# A minibinder against the strands and loops of Rae1

A binder at this site on a Rae1 protein homolog from Osteoglossocephalai faced a mixed chemical problem. The target's strands presented nonpolar side chains, which are favorable to bury, beside charged ones, which need either water or a partner.

Target sequence: MSLFGANTGFGTGGTGVFGSTTTDSHNPMKDVEVTSPPDDSISCLAFSPPTMPGNFLIGGSWANDVRCWEVQDNGQTVPKAQQMHTGPVLDACWSDDGSKVFTASCDKTAKMWDLNSNQAMQIAQHDGPIKAIHWIKAPNYSCIMTGSWDKTLKFWDTRSPNPMMSLQMPERCYCADVVYPMAVVATAERGLIVYQLENQPSEFRRIDSPLKHQVNRLK

Starting binder, 64 residues: GPREFQLELSLSNIDDPDDVRVRDFASDDMEELVDDIEEFVDEIDEDDENFKDDDDKEIKIRLR

Structure prediction before any mutation:
């Protein structure tokens, strides 16, 4: 019930505090300047779901860190927690109820991060950088989808160390998005693959850019 | 509520960063949505005969 509120009220998230508690006041959300930003480029941002009390922001970076800020109603940000990968963080997402944060990294792993305990554990492994990570809430299952430069799309039950399913792609994952029952993955070499997620994930349609059909443009 | 698939595609030309193509798609039928996406991709290739594989393009995806 009071997962983040009670946790922040006790100050037990000390490992995630980045040294400065001062932020610019009166800043709107569009000008959200985080209190302790990573030195390197931010690679991904993820706002907490509306099902949670409060408003939280996860930021991953090329400097291997993942940080969580609370975004207050006045646009002010307060550092709350931090975790590390051993390589750049490329994507992040929240579970639908906000109880967990998932991060994907060039270190070929994805982690599940419980913000209340500030504990993180590996929940996915690929043979290359994980470029995309998304939570899937279906009527009959829930899982994490990971898209990787190793040319695979994998689906994980967070309660099990092995993937529920692994699908081959023709090229490395470039980006992806999910709205149940559909997932879309863009791959290198101009691939766009649509997946259907009902019952179990499967490829629905594959679209390749037809650069080889340039000659059909004129009559 | 009404079930409608929505997607925004944004493609940019690596050789010309000002050349960005964006299209919104919406349909209550996944097959129709994907057909519309294929038509959009074909239009871009017809306009940009000098471009090669998708390594020359940045693709961004957002589902709603």
């Amino acid at each position: 019930m009071s997962l983040f509120g009670a946790n922040t009220g006790f100050g037990t998230g000390g490992t995630g505090v980045f040294g400065s508690t001062t932020t610019d006041s009166h800043n709107p959300m569009k000008d959200v300047e985080v209190t302790s930003p990573p030195d390197d480029s931010i690679s991904c941002l993820a706002f907490s779901p509306p099902t949670m009390p409060g408003n939280f922001l996860i930021g991953g970076s090329w400097a291997n860190d993942v940080r969580c800020w609370e975004v207050q109603d006045n646009g002010q940000t307060v550092p709350k927690a931090q975790q590390m990968h051993t390589g750049p963080v490329l994507d992040a997402c929240w579970s639908d109820d906000g109880s967990k944060v998932f991060t994907a990294s060039c270190d070929k792993t994805a982690k599940m991060w419980d913000l209340n305990s500030n504990q993180a554990m590996q929940i996915a492994q690929h043979d290359g950088p994980i470029k995309a990570i998304h939570w899937i809430k279906a009527p009959n299952y829930s899982c994490i989808m990971t898209g990787s430069w190793d040319k695979t799309l994998k689906f994980w039950d967070t309660r099990s160390p092995n993937p529920m399913m692994s699908l081959q792609m023709p090229e490395r994952c470039y980006c992806a998005d999910v709205v149940y029952p559909m997932a879309v993955v863009a791959t290198a070499e101009r691939g766009l693959i649509v997946y259907q997620l009902e019952n179990q994930p499967s490829e629905f349609r594959r679209i390749d850019s037809p650069l080889k059909h340039q000659v059909n443009r004129l009559k | 509520g009404p079930r409608e698939f929505q997607l925004e595609l944004s493609l940019s030309n690596i050789d010309d960063p000002d050349d960005v193509r964006v299209r919104d798609f919406a349909s209550d039928d996944m097959e129709e949505l994907v057909d519309d996406i294929e038509e959009f991709v074909d239009e871009i290739d017809e306009d940009d005969e000098n471009f090669k594989d998708d390594d020359d393009k940045e693709i961004k995806i957002r589902l709603r």

All structures and outcomes here were computed, and none was tested experimentally. Each design was compared with its parent, the best design up to that point. Replacements were always in the binder, and residues numbered above 64 belong to the target.

## The third strand and its approach

The first design changed Glu49 to Arg, Glu58 to Lys and Ile59 to Lys. Glu49 had no stable partner, while Glu58 rested on target Tyr174 and Ile59 on Ala186. Predicted binding was essentially unchanged, so the parent stayed. The binder docked differently, with none of the new residues steadily engaged, which obscured the value of the old contacts.

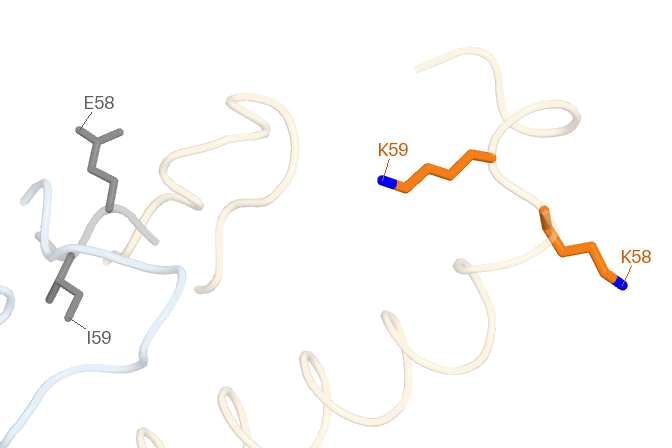
Ile59 to Lys and Glu58 to Lys, old binder overlaid on the new pose, with no target residue in range; close-ups show old side chains gray, new ones orange and target residues blue. Each close-up shows one of several predicted models, with close polar atoms joined by dashes; the discussion ignores those that don't recur across predictions.

Asp53 to Pro replaced a loop residue with no lasting target contact. The design was predicted to bind about as well and was not kept. In a shifted pose, Pro53 met Lys212, Glu31 reached Phe204 and Lys57 reached Arg190, apparently for no net benefit.

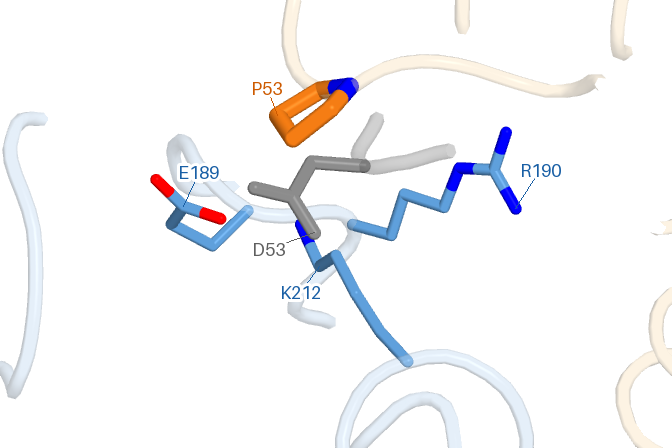
Asp53 to Pro near target Glu189, Arg190 and Lys212, old binder overlaid on the new pose.

Next came Phe5 to Ser, Asp42 to Glu, Ile61 to Gln and Leu63 to Trp. Phe5 lay on Pro181 and Met182, and Asp42 grazed Pro210. Ile61 covered Cys175, Asp177 and Val184 through Ala186, while Leu63 contacted Asp177 through Val179, Met182 and Val184, its backbone hydrogen-bonding to Asp177. Predicted binding was far worse, with no reliable placement. Making buried positions polar or bulkier probably disrupted nonpolar packing.

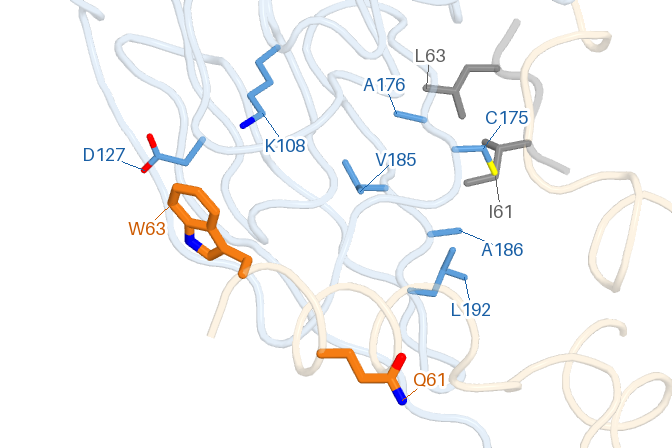
Leu63 to Trp and Ile61 to Gln, overlaid on the parent's pose near target Cys175, Val185 and Ala186.

Glu31 to Gln, Lys52 to Leu and Arg62 to Asn followed. Glu31 formed a salt bridge with Arg205, Lys52 was unengaged, and Arg62 brushed Asp177. This design too was predicted to bind far worse, and its position was uncertain. Lost charge complementarity may have contributed, though no replacement could be singled out.

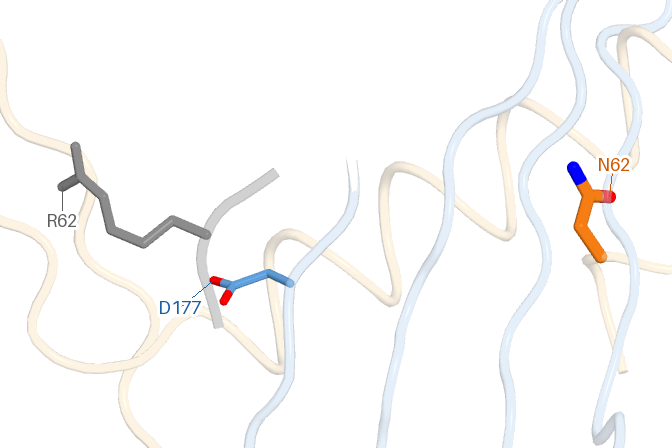
Arg62 to Asn beside target Asp177, overlaid on the parent's pose.

## The helix face and the C-terminus

Val34 to Tyr and Glu38 to Tyr were combined with Asp54 to Pro. Val34 sat among Val194, Phe204, Arg205 and Ile207; Glu38 paired with Arg205 and leaned on Ile207; Asp54 only skimmed Arg190. The design was predicted to bind worse and had no dependable pose. The rings may have crowded the helix face while removing a salt bridge.

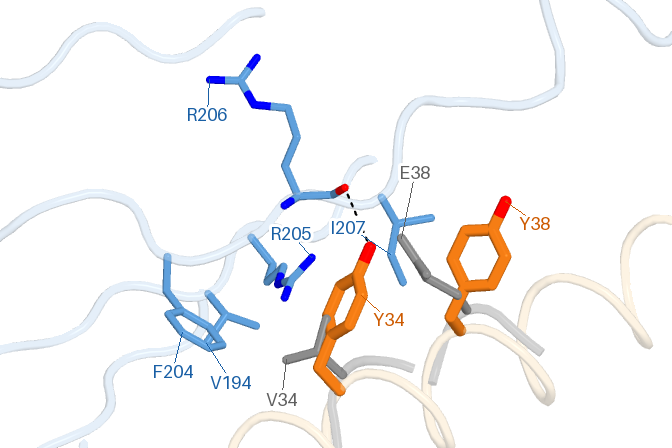
Val34 to Tyr and Glu38 to Tyr near target Val194, Phe204, Arg205 and Ile207.

Arg64 to Ile altered the terminal residue, which lightly touched Val179. Predicted binding stayed about level, and the parent was retained. The binder sat differently and Ile64 found no regular partner, so the added nonpolar surface seemingly went unused.

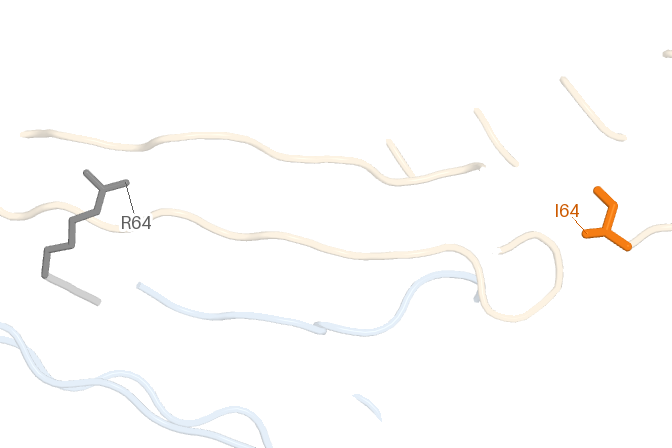
Arg64 to Ile, old binder overlaid on the new pose, with no target residue in range.

Another design made Glu31 to Arg, Glu46 to Lys, Asp48 to His and Leu63 to Ile. Glu31 paired with Arg205, Glu46 was free, Asp48 grazed Leu211 and Arg217, and Leu63 lay between Asp177 and Val184. The prediction was for far worse binding, without a trustworthy complex. Repulsion between Arg31 and target Arg205 was plausible, as was a poor fit of isoleucine, which branches nearer the backbone.

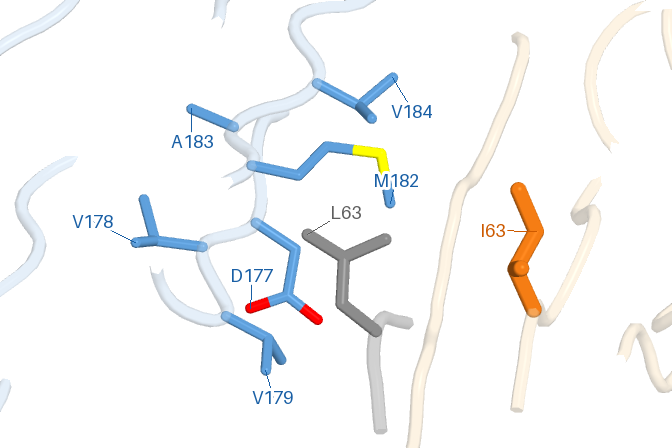
Leu63 to Ile near target Asp177, Val179, Met182 and Val184, overlaid on the parent's pose.

Leu9 to Lys came with Asp42 to Asn, Asp45 to Asn and Glu49 to Asp. Leu9 and Asp42 brushed Leu192 and Pro210 respectively, and Glu49 was free. Asp45 paired with Arg190 and rested on Pro210 and Leu211. Binding was predicted to be far worse, and no pose was convincing. Neutralizing Asp45 may have cost its salt bridge, and Lys9 may have destabilized the binder's strand.

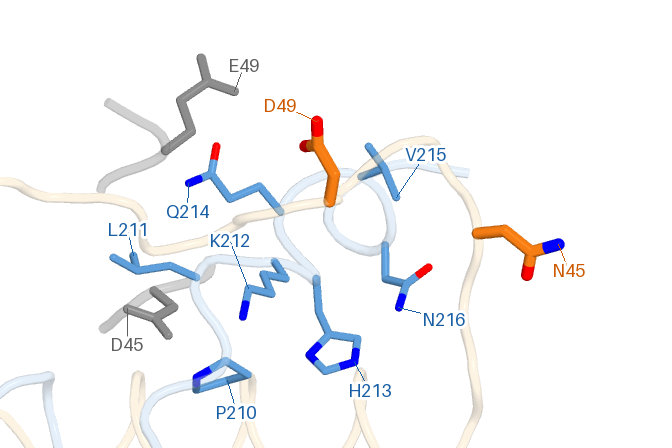
Asp45 to Asn and Glu49 to Asp near target Pro210, Leu211 and Lys212, overlaid on the parent's pose.

## The surfaces around Arg190 and Pro181

The next design carried Lys52 to Gly, Asp54 to Thr, Asp56 to Glu and Arg64 to Phe. Lys52 and Asp56 were unengaged, while Asp54 and Arg64 skimmed Arg190 and Val179 respectively. It was predicted to bind better and became the parent. Thr54 settled against Arg190, and Phe64 still only grazed Val179. As the pose shifted, Glu31 exchanged its salt bridge for contact with Phe204, and Arg3 left Pro181. A better-seated loop was one possible explanation.

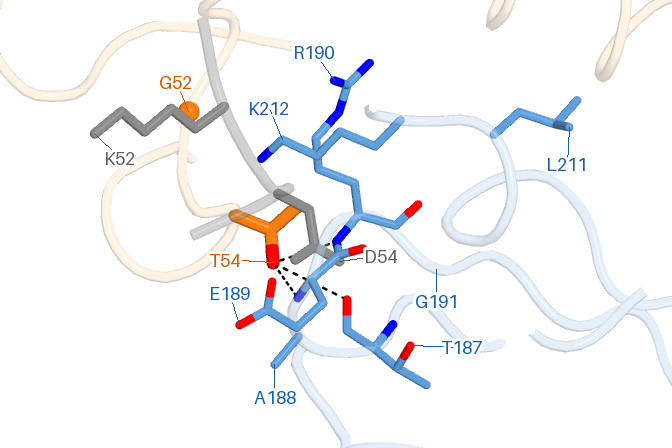
Asp54 to Thr and Lys52 to Gly near target Glu189, Arg190 and Leu211.

Thr54 to Phe, Asp55 to Ala and Leu63 to Tyr were then combined. Thr54 lay on Arg190, Asp55 was free, and Leu63 held its place by Asp177. Predicted binding was worse. Phe54 made a backbone hydrogen bond to Tyr174, which Ala55 brushed, but Tyr63 disengaged and Ile61 lost Val184 and Ala186. The new loop contact apparently could not compensate for the displaced strand.

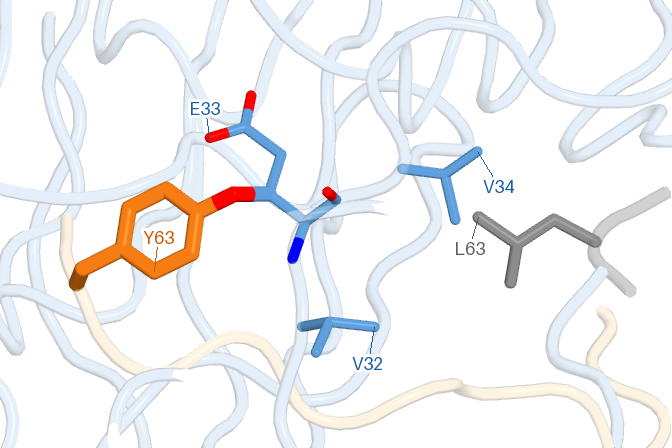
Leu63 to Tyr near the target's Val32, Glu33 and Val34, old binder overlaid on the new pose.

Phe5 to Tyr added a hydroxyl to the ring lying on Pro181 and Met182. This replacement alone was predicted to improve binding and was carried forward. Tyr5 kept the same partners, so the contacts did not explain the gain; a hydroxyl may simply suit a partly exposed edge.

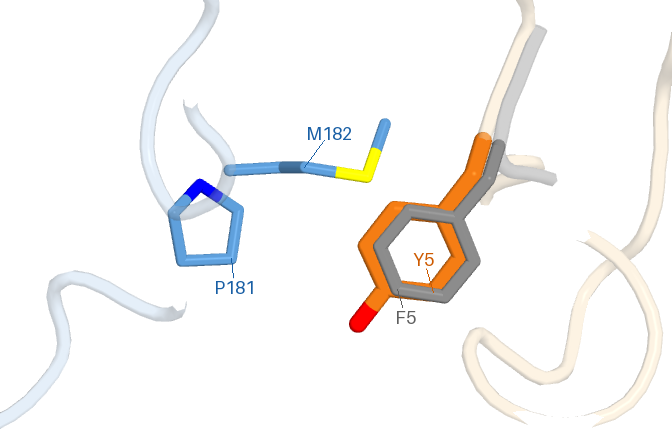
Phe5 to Tyr beside target Pro181 and Met182.

## Helix and strand across the target's sheet

Glu38 to Leu, Ile59 to Tyr, Ile61 to Met and Phe64 to Met came together. Glu38 engaged Arg205 and Ile207, and Ile61 covered Cys175, Val184 and Ala186. Ile59 lightly touched Tyr174, Cys175 and Ala186, as Phe64 did Val179. The design was predicted to bind far worse and could not be placed reliably. Losing the salt bridge and reshaping the strand's packing were both likely costs.

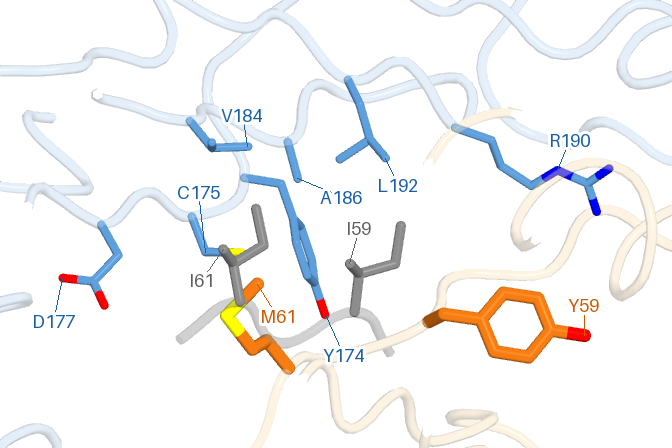
Ile61 to Met and Ile59 to Tyr near target Tyr174, Cys175, Val184 and Ala186, overlaid on the parent's pose.

Val34 to Ser was joined by Glu56 to Asp, Ile59 to Thr and Leu63 to Ile. Val34 sat between Val194 and Ile207, Glu56 was free, Ile59 grazed the Tyr174 region, and Leu63 spanned Asp177 to Val184. Worse binding was predicted. Ser34 retained only Arg205, and Thr59, Ile63 and Ile61 lost their contacts, while Leu7 and Glu8 reached Leu218 and Lys219 respectively. Dislodging the third strand probably outweighed those gains.

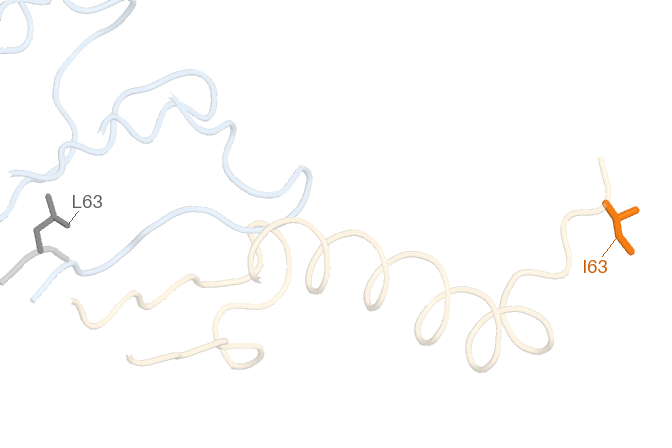
Leu63 to Ile, old binder overlaid on the new pose, with no target residue in range.

The following design made Val34 to Ala, Asp48 to Ile and Ile59 to Thr. Of these, only Val34 was well packed, against Val194, Phe204, Arg205 and Ile207; Asp48 lacked a steady partner and Ile59 made glancing contacts. Predicted binding fell sharply, leaving no credible pose. The old contacts did not identify a cause.

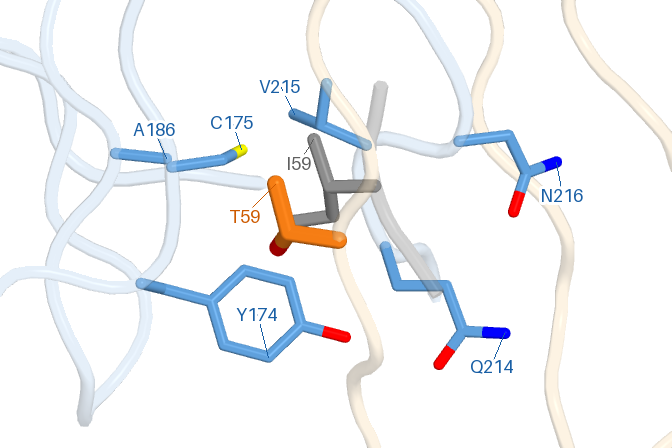
Ile59 to Thr near target Tyr174, Cys175 and Ala186.

Val34 to Ala was tried again, with Glu32 to Asp and Lys57 to Phe. Val34 had the same partners, Glu32 had none, and Lys57 brushed Arg190. This combination was predicted to bind better and became the parent. Ala34 touched only Arg205, and Phe57 still skimmed Arg190. Met30 gained Val194 and Ile59 gained Ala186 and Leu192, although Leu7 lost Val184 and Leu63 lost Ala183. In this setting, alanine may have let neighboring residues settle closer.

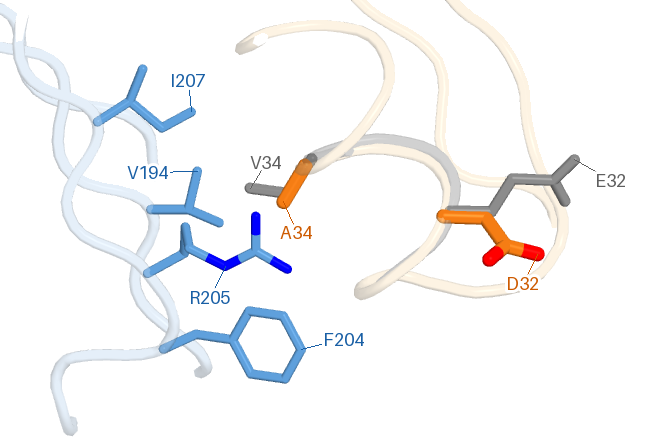
Val34 to Ala and Glu32 to Asp near target Val194, Phe204, Arg205 and Ile207.

Next were Glu31 to Gln, Gly52 to Glu, Arg62 to Lys and Leu63 to Phe. Glu31 lay on Phe204, Gly52 grazed Lys219, and Arg62 brushed Asp177 beside the packed Leu63. The design was predicted to bind worse. Phe63 preserved leucine's contacts and backbone hydrogen bond, and Gln31 and Lys62 kept their partners. In the shifted pose Ile59 lost Leu192, while Met30 gained Pro181 and Ala34 gained Phe204. These exchanges offered no clear explanation.

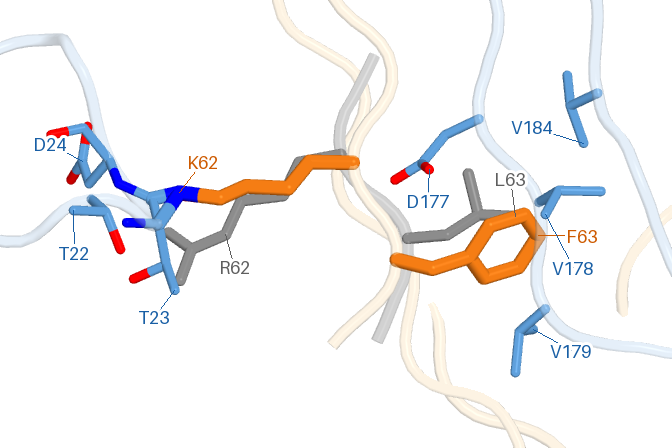
Leu63 to Phe and Arg62 to Lys near target Asp177, Val178, Val179 and Val184.

Leu11 to Phe, Ile37 to Met and Asp55 to Ser followed. Leu11 was unengaged, Ile37 touched Ile207, and the backbone of Asp55 hydrogen-bonded to Arg190. Predicted binding improved, and all three were kept. Met37 reached Val184 and Val194 as well as Ile207, while Phe11 grazed Leu192 and Ser55 grazed Arg190. Methionine's longer, flexible chain plausibly filled nonpolar space, outweighing lost contacts of Val41 with Ser209 and Ile59 with Leu192.

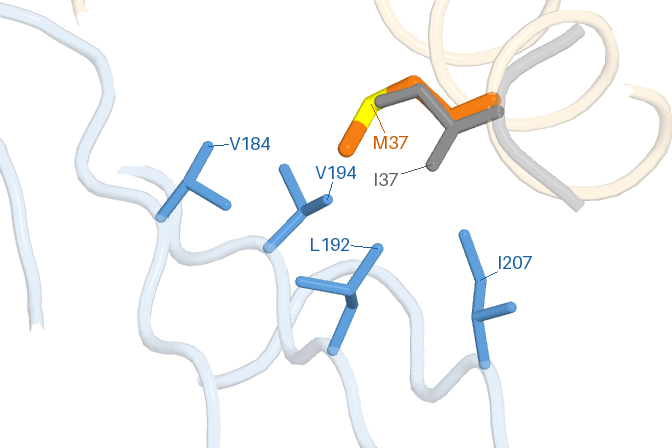
Ile37 to Met among target Val184, Leu192, Val194 and Ile207.

Ile59 to Thr was then made alone, where isoleucine lay on Tyr174, Ala186 and Arg190. The design was predicted to bind about equally, and the parent stayed. Threonine, similarly branched, kept Tyr174 and Ala186. With Ala34 and Thr59 each tolerated elsewhere, suspicion for their earlier joint loss fell on Asp48 to Ile, although the backgrounds differed.

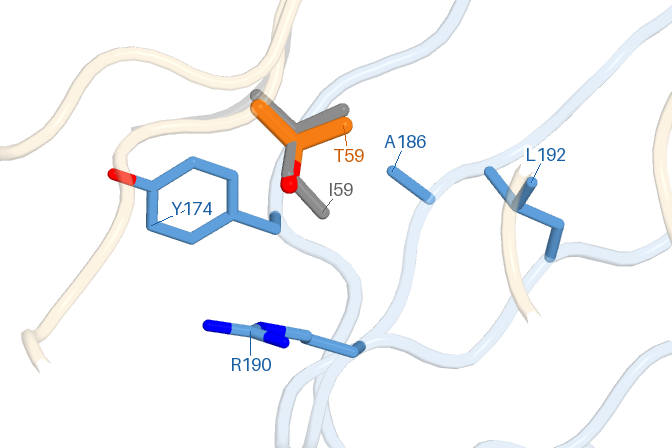
Ile59 to Thr near target Tyr174, Ala186, Arg190 and Leu192.

## The interface as a whole

The best design was the one that introduced Phe11, Met37 and Ser55. It also carried Tyr5, Asp32, Ala34, Gly52, Thr54, Glu56, Phe57 and Phe64, and was predicted to bind far better than the start, with a confidently modelled interface.

Final binder: GPREYQLELSFSNIDDPDDVRVRDFASDDMEDLADDMEEFVDEIDEDDENFGDTSEFEIKIRLF

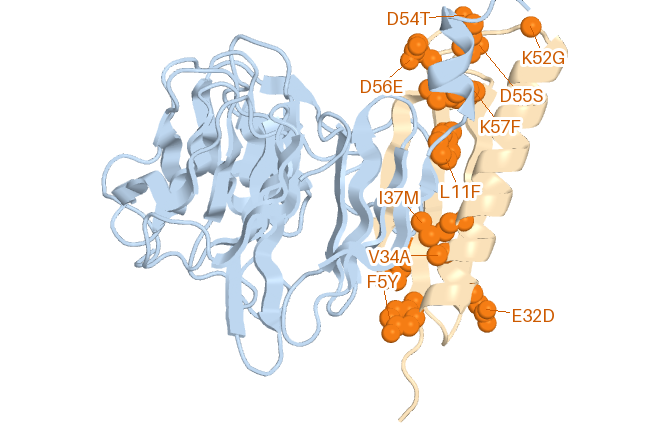
The final complex, target pale blue and binder pale orange, with side chains differing from the start as orange spheres.

The predictions favored a nonpolar center bordered by acids. On the binder's third strand, Ile61 covered target Cys175, Val184 and Ala186, and Leu63 packed by Val179 and Met182 with a backbone hydrogen bond to Asp177. On the helix, they favored a small Ala34 between Met30 and Met37, whose long side chains reached Val194. Glu31, Asp35 and Glu38 paired with target Arg205, and Asp45 and Asp48 with Arg190. Tyrosine at position 5, over Pro181 and Met182, was the only gain traced to a single replacement, and position 59 accepted isoleucine or threonine.

The predictions argued against replacing Ile61 or Leu63, placing a bulky ring at 34, or removing the acids at 31, 38, 45 and 48. Because those replacements always came in groups, each caution remained an inference.